# Nanobody mutations against a Burkholderiaceae RelE/ParE family toxin

The nanobody covers a mostly helical surface of this type II toxin-antitoxin system toxin, where hydrophobic side chains lie among charged ones. Every structure and binding outcome here is computed, not measured.

Target: MIRVDFAETFVERLEAISKFILEQQDALSAPQRMDDLWEQIFRFRDLVMIHPQLGRPAEFLATQSIEGQTRLDKLKRLASEAGVPDFREYVLRSHVILYAHSETRAIVISIRHQRELGYAPPGD

Starting nanobody: QVQLQESGGGLVQPGGSLTLSCAASGYIDDDASIGWFRQAPGKENEGVAAIRIAINRPTYADSVKGRFTISRDNAKDTVYLRMNSLKPEDTAIYYCASQKKYLWIASNVDYWGQGTQVTVSS

The two are predicted to dock like this:
Amino acid sequence: MIRVDFAETFVERLEAISKFILEQQDALSAPQRMDDLWEQIFRFRDLVMIHPQLGRPAEFLATQSIEGQTRLDKLKRLASEAGVPDFREYVLRSHVILYAHSETRAIVISIRHQRELGYAPPGD
Amino acid sequence: QVQLQESGGGLVQPGGSLTLSCAASGYIDDDASIGWFRQAPGKENEGVAAIRIAINRPTYADSVKGRFTISRDNAKDTVYLRMNSLKPEDTAIYYCASQKKYLWIASNVDYWGQGTQVTVSS
């Protein structure tokens, strides 16, 4: 089994998703929807601990801006320096998880709703 | 089976500090949260602070933010609540608890400790 860590960027995105779920008109079901999402996340973590190549190779959308490309390049450099150069996505029921890995480690980087285009880069 | 044992309660003057410990025995999945509730006389259980183990993310009740700090010893299944700037309204029985569900509310708790009394009085 490999080590799996959750990056601060993942926690930030999950908090944003939580806020969105809690603000829906159907607020009485929001706790259950959060529980379901967490179960999917931990199921994914358990599978990646055994099979780090579980997800599909990540295909980042081409960005039209120099700023966006610079942030993507920084993310790739940081992942390579941390020893997790392979980026993958795993599809949950309504969300997509982005993670980076090696043979011995994985870092869960971000989560987005499946209708979102791309991923928010790390802060500056 | 999980057992939670609190320690560190006592009597302290207003403005003082106290640190509670919670020793966990048995297996706690790291997809759970562990933390603290408190119950003052005649009041409902109030969530105080919790940490979701897998992501090491603390949360706090608004009434204790900036004064209380929850932390976890990575080498042991021990959770601490450092309480600073204590006020008389912090007087309560403090319970360690763990749960898998998202909302930190008493009805979601899977395992309770026995409680430790904290009294803030002149």
């Amino acid at each position: 089994m490999i080590r799996v860590d959750f990056a601060e960027t993942f926690v930030e995105r999950l908090e944003a998703i939580s806020k969105f779920i809690l603000e829906q008109q159907d607020a009485l079901s929001a706790p259950q929807r959060m529980d379901d999402l967490w179960e999917q996340i931990f199921r994914f973590r358990d599978l990646v601990m055994i099979h780090p190549q579980l997800g599909r190779p990540a295909e980042f959308l081409a960005t039209q801006s120099i700023e966006g490309q610079t942030r993507l390049d920084k993310l790739k450099r940081l992942a390579s320096e941390a020893g997790v150069p392979d980026f993958r996505e795993y599809v949950l029921r309504s969300h997509v998880i982005l993670y980076a890995h090696s043979e011995t480690r994985a870092i869960v980087i971000s989560i987005r709703h499946q209708r979102e285009l791309g991923y928010a880069p790390p802060g500056d | 089976q999980v057992q939670l044992q609190e320690s560190g309660g006592g009597l302290v003057q207003p403005g003082g500090s106290l640190t509670l410990s919670c020793a966990a025995s048995g297996y706690i999945d790291d997809d759970a949260s562990i933390g603290w509730f408190r119950q003052a006389p005649g009041k409902e259980n109030e969530g105080v602070a919790a940490i979701r183990i897998a992501i090491n993310r603390p949360t706090y009740a608004d009434s204790v933010k900036g004064r209380f700090t929850i932390s976890r010893d990575n080498a042991k299944d021990t959770v601490y609540l450092r309480m600073n700037s204590l006020k008389p309204e912090d007087t309560a029985i403090y319970y360690c608890a763990s749960q898998k569900k998202y909302l930190w509310i008493a009805s979601n708790v899977d395992y309770w400790g026995q409680g430790t009394q904290v009294t803030v009085s002149s």

Numbering runs sequentially along each chain. Mutations are always in the nanobody, and their contact partners are target residues. Each mutant is built on and compared with the baseline, the best design so far.

## I55Q and R57W

In CDR2, I55 lies against F6, V11 and W38, while R57 touches V11 and forms salt bridges with E8 and E15. The pair is predicted to yield a much looser binder. The mutant cannot be placed reliably, but losing both a hydrophobic anchor and a charge partner is a plausible cause.

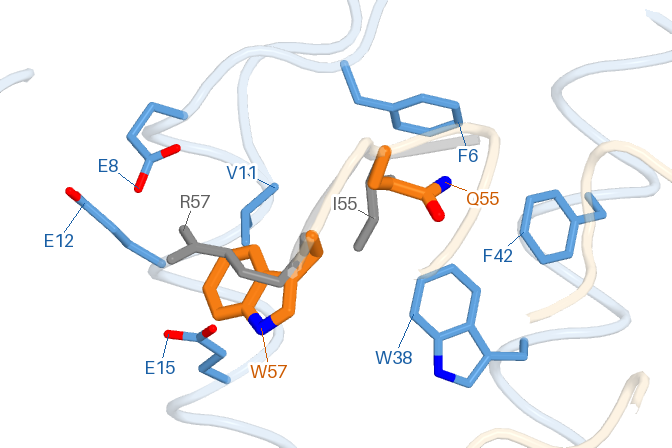
I55Q and R57W overlaid on the earlier pose near target V11, E15 and W38, with old side chains gray, new ones orange and target residues blue. These views use one predicted model apiece and draw its polar contacts as dashes; the text follows the consensus of the predictions, so the two can differ.

## D31E, K101R and L103R

D31 in CDR1 touches F42; in CDR3, K101 touches D35 and L103 touches P31. On this prediction, the mutations would make binding far stronger, and all enter the baseline.

The old contacts persist, although Y102 leaves W38. The longer E31 forms salt bridges with R43 and R45 despite the nearby acidic D46, and R101 forms one with D35. Better charge pairing probably explains the shared gain.

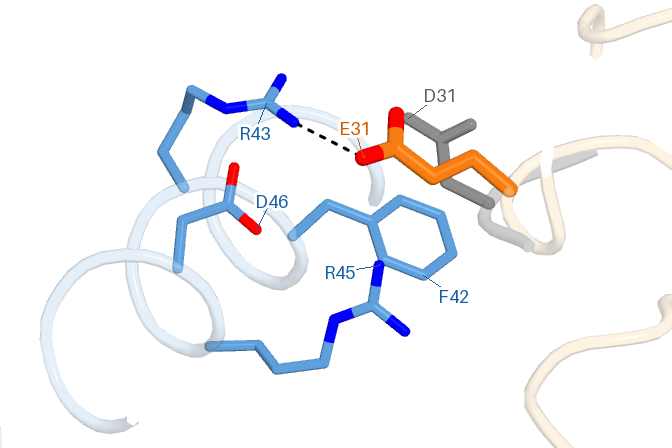
D31E with target F42, R43, R45 and D46.

## E31W and R52F

E31 pairs with R43 and R45, and R52 in CDR2 rests on W38. Against the baseline, predicted binding is much weaker. W31 meets F6, W38, I41 and F42, and F52 keeps W38, but nanobody D30 and E31 both lose their salt bridges. The added hydrophobic contact and a new bridge from D29 to R45 apparently cannot compensate.

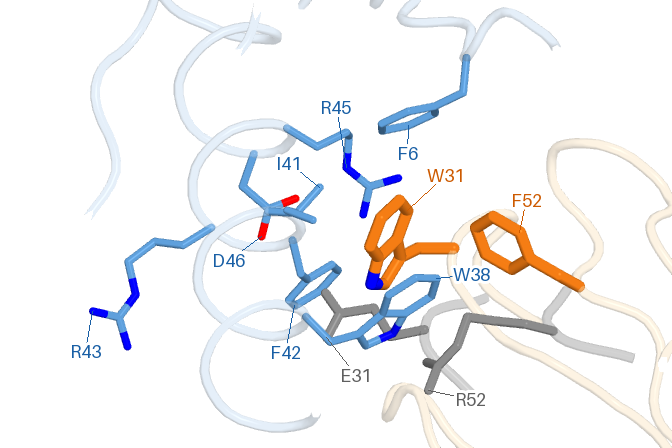
E31W and R52F with target W38, F42, R43 and R45.

## D29S and Y102W

D29 in CDR1 has no lasting target contact. Y102 in CDR3 touches M34 and makes a backbone hydrogen bond to D35. The model gives improved binding, and both mutations carry forward.

S29 also stays clear of the target. W102 keeps the old contacts and adds L22, P31 and W38, though R101 loses its salt bridge. The larger ring likely covers this hydrophobic patch better.

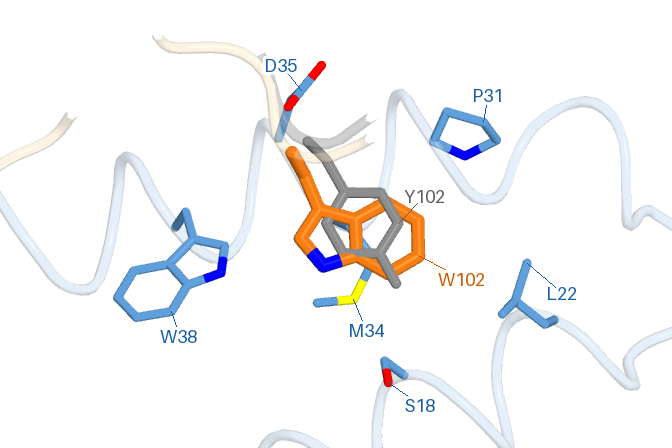
Y102W with target L22, P31, M34 and W38.

## D30S and W102Y

D30 in CDR1 forms a salt bridge with R45, and W102 spans L22, P31, M34 and W38. These mutations yield a far looser binder in the model. S30 offers R45 only a hydrogen bond, Y102 gives up P31 and W38, and E31 loses R43. Both lost charge and the smaller ring may contribute.

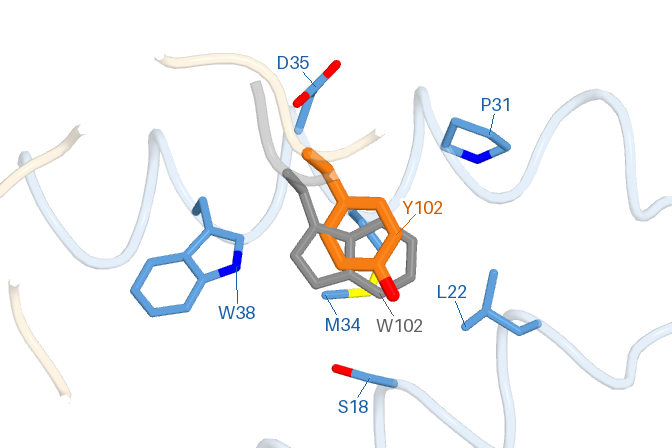
W102Y with target L22, P31, M34 and W38.

## D30K and R52K

D30 pairs with R45, and R52 lies against W38. On this prediction, the two lysines would weaken binding greatly. No dependable pose emerges, though a positive charge facing R45 could be repulsive.

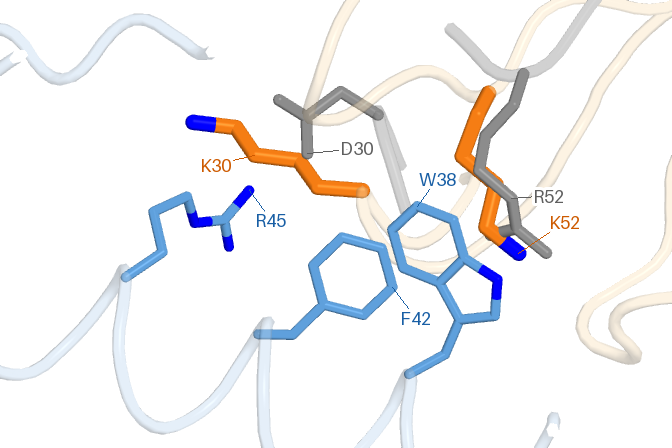
D30K and R52K with target W38, F42 and R45.

## R52L and R57K

R52 contacts W38, while R57 touches V11 and pairs with E15. Relative to the baseline, modelled binding is much weaker. L52 touches W38 and F42, K57 keeps the arginine's contacts, and I55 loses V11. These small changes do not readily explain the drop.

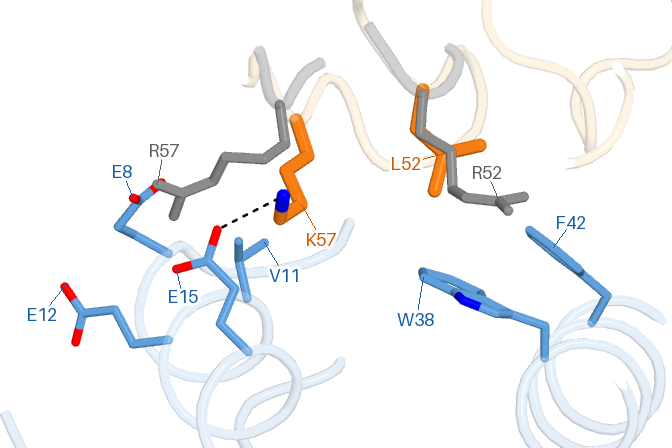
R52L and R57K with target V11, E15, W38 and F42.

## R52G and R57H

The same arginines face W38 and the V11/E15 patch. The model reports severely impaired binding. G52 loses contact, and H57 touches V11, L14 and E15 but trades its salt bridge for a hydrogen bond to the E15 backbone. E31, I55 and W102 each lose a partner too, suggesting that the disturbance spreads across the loops.

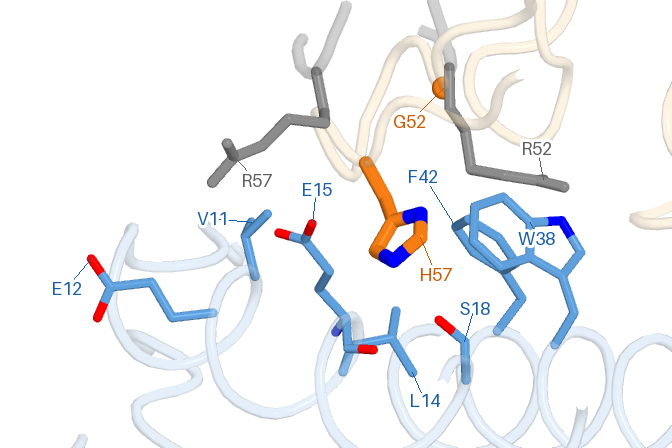
R52G and R57H with target V11, L14, E15 and W38.

## R52Y, A54S and I55V

In CDR2, R52 touches W38, A54 touches F42, and I55 meets F6, V11 and W38. The changes are expected to yield a much looser binder.

Y52 keeps W38, S54 swaps F42 for a hydrogen bond to R45, and the shorter V55 misses V11. The pose shifts, separating R57 from E15 and W102 from L22 and P31, which probably outweighs new contacts by R101 and R103.

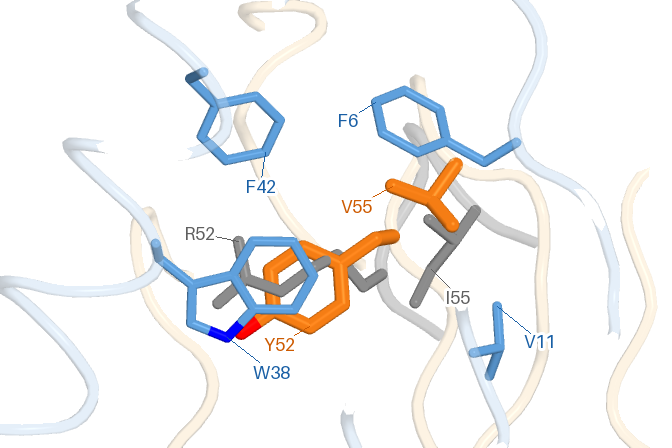
R52Y and I55V with target F6, V11, W38 and F42.

## D30S, R57H and W102M

D30 and R57 pair with R45 and E15 respectively, and W102 covers the patch around M34. On this prediction, binding would become far weaker. Both salt bridges become hydrogen bonds, and M102 keeps M34 and W38 but loses L22 and P31. R101 regains its bridge to D35, apparently too little to offset this.

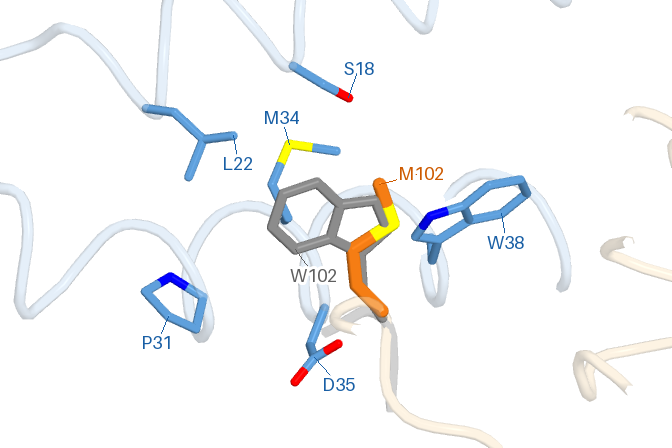
W102M with target L22, P31, M34 and W38.

## D30N and R103K

D30 pairs with R45, and R103 rests on P31. Compared with the baseline, computed binding is much weaker. K103 still touches P31, but N30 only hydrogen-bonds to R45 and E31 loses R43. Since asparagine resembles aspartate in shape, the missing charge is a likely cause.

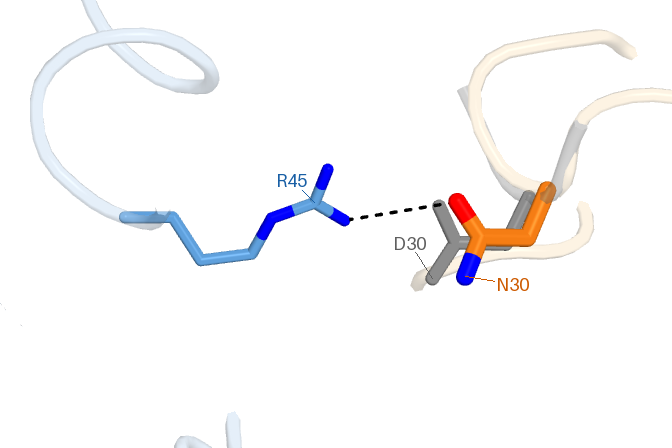
D30N with target R45.

## R52K and R103N

R52 lies on W38 and R103 on P31. The model gives strongly impaired binding. K52 touches W38 and F42, but N103 makes no lasting contact, W102 loses L22 and P31, and E31 loses R43. A less well seated CDR3 may be part of the reason.

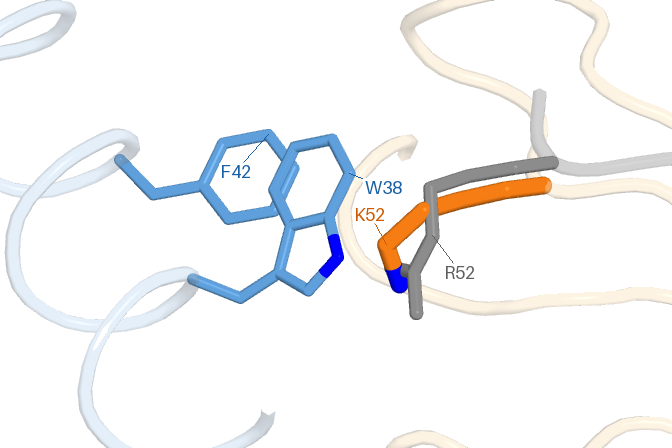
R52K with target W38 and F42.

## E31H and R57K

E31 touches F42 and bridges to R43 and R45, near the acidic E39 and D46; R57 touches V11 and pairs with E15. The predicted result is a far looser binder. H31 keeps only F42 and K57 only V11, while I55 loses V11. The lost salt bridges seem to outweigh any relief from repulsion.

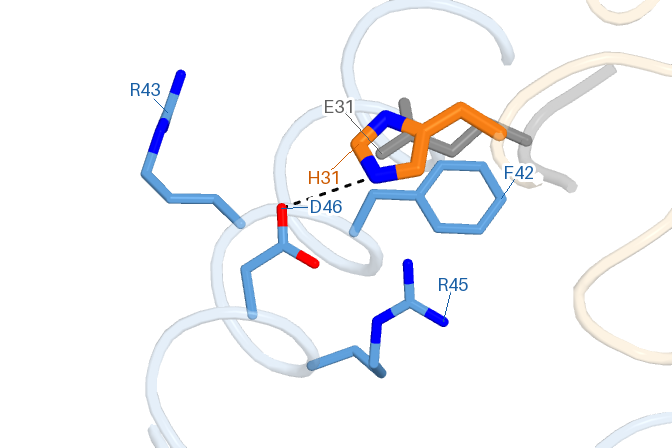
E31H with target F42, R43, R45 and D46.

## I55L and P58A

I55 sits against F6, V11 and W38, and P58 in CDR2 has no persistent target contact. On this prediction, the mutations would make binding stronger, and both join the baseline.

L55 additionally reaches F10, while A58 stays off the target. In CDR3, K100 gains a backbone hydrogen bond to W38, and W102 exchanges L22 and P31 for L14 and a hydrogen bond to S18. Leucine may fit the hydrophobic site better, or removing proline may let CDR2 adjust.

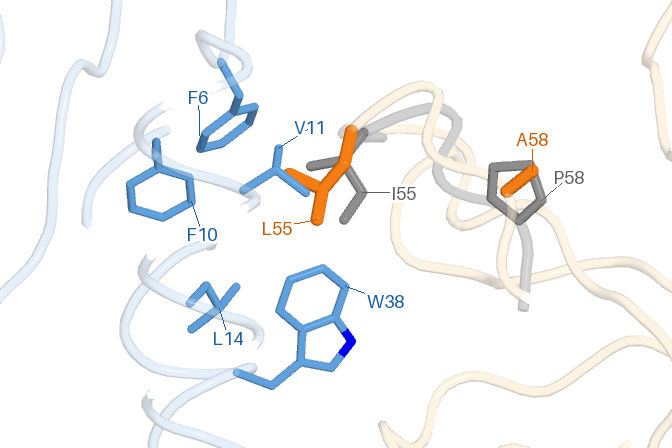
I55L and P58A with target F6, F10, V11 and W38.

## A54Y and R103I

A54 touches F42, and R103 now lies against L22 and P31. Against the baseline, predicted binding is much weaker. I103 keeps both contacts, while Y54 touches F6, F42 and R45 and hydrogen-bonds to the V4 backbone. E31 gains a backbone hydrogen bond to W38 but loses its bridge to R45, perhaps displaced by the bulky tyrosine.

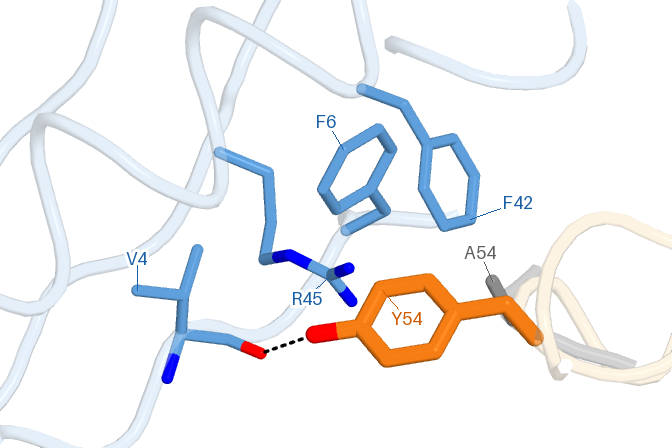
A54Y with target V4, F6, F42 and R45.

## R57M and R103V

R57 touches V11 and pairs with E15, and R103 contacts L22 and P31. The model reports impaired binding. M57 touches V11 and E15 without a salt bridge, and the short V103 loses P31. Either loss could account for the decline.

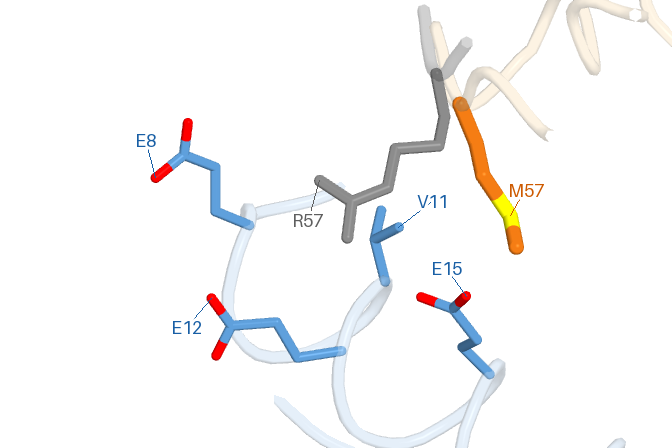
R57M with target E8, V11, E12 and E15.

## The final design

The best design carries D29S, D31E, I55L, P58A, K101R, Y102W and L103R. It is predicted to bind far better than the start, with a confidently modelled interface.

Final nanobody: QVQLQESGGGLVQPGGSLTLSCAASGYISDEASIGWFRQAPGKENEGVAAIRIALNRATYADSVKGRFTISRDNAKDTVYLRMNSLKPEDTAIYYCASQKRWRWIASNVDYWGQGTQVTVSS

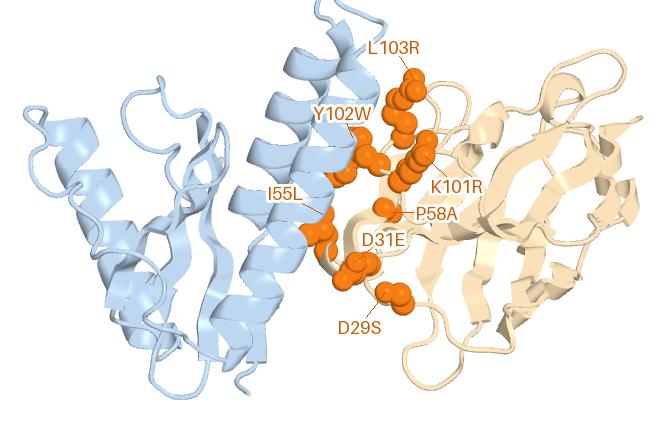
The final complex, with the target pale blue, the nanobody pale orange and side chains that differ from the start as orange spheres.

## What the target favors

The predictions favor hydrophobic contact flanked by matched charges, though no mutation is tested alone. In CDR1, they favor acidic D30 and E31 facing the target's R43/R45 patch. In CDR2, they favor R52 against W38, a small A54 beside F42, leucine at 55 among F6, F10, V11 and W38, and R57 paired with E15. In CDR3, they favor R101 beside D35, tryptophan at 102 against M34 and W38, and a long R103 across L22 and P31.

Changes to avoid, on these predictions, are removing the charge at 30 or 31, placing a bulky or polar residue at 54, and making 55 polar or shrinking 55 or 102. Every mutant that replaces R52 or R57 also fares worse, even with lysine. Extra contacts alone are a poor guide, especially when they cost a salt bridge.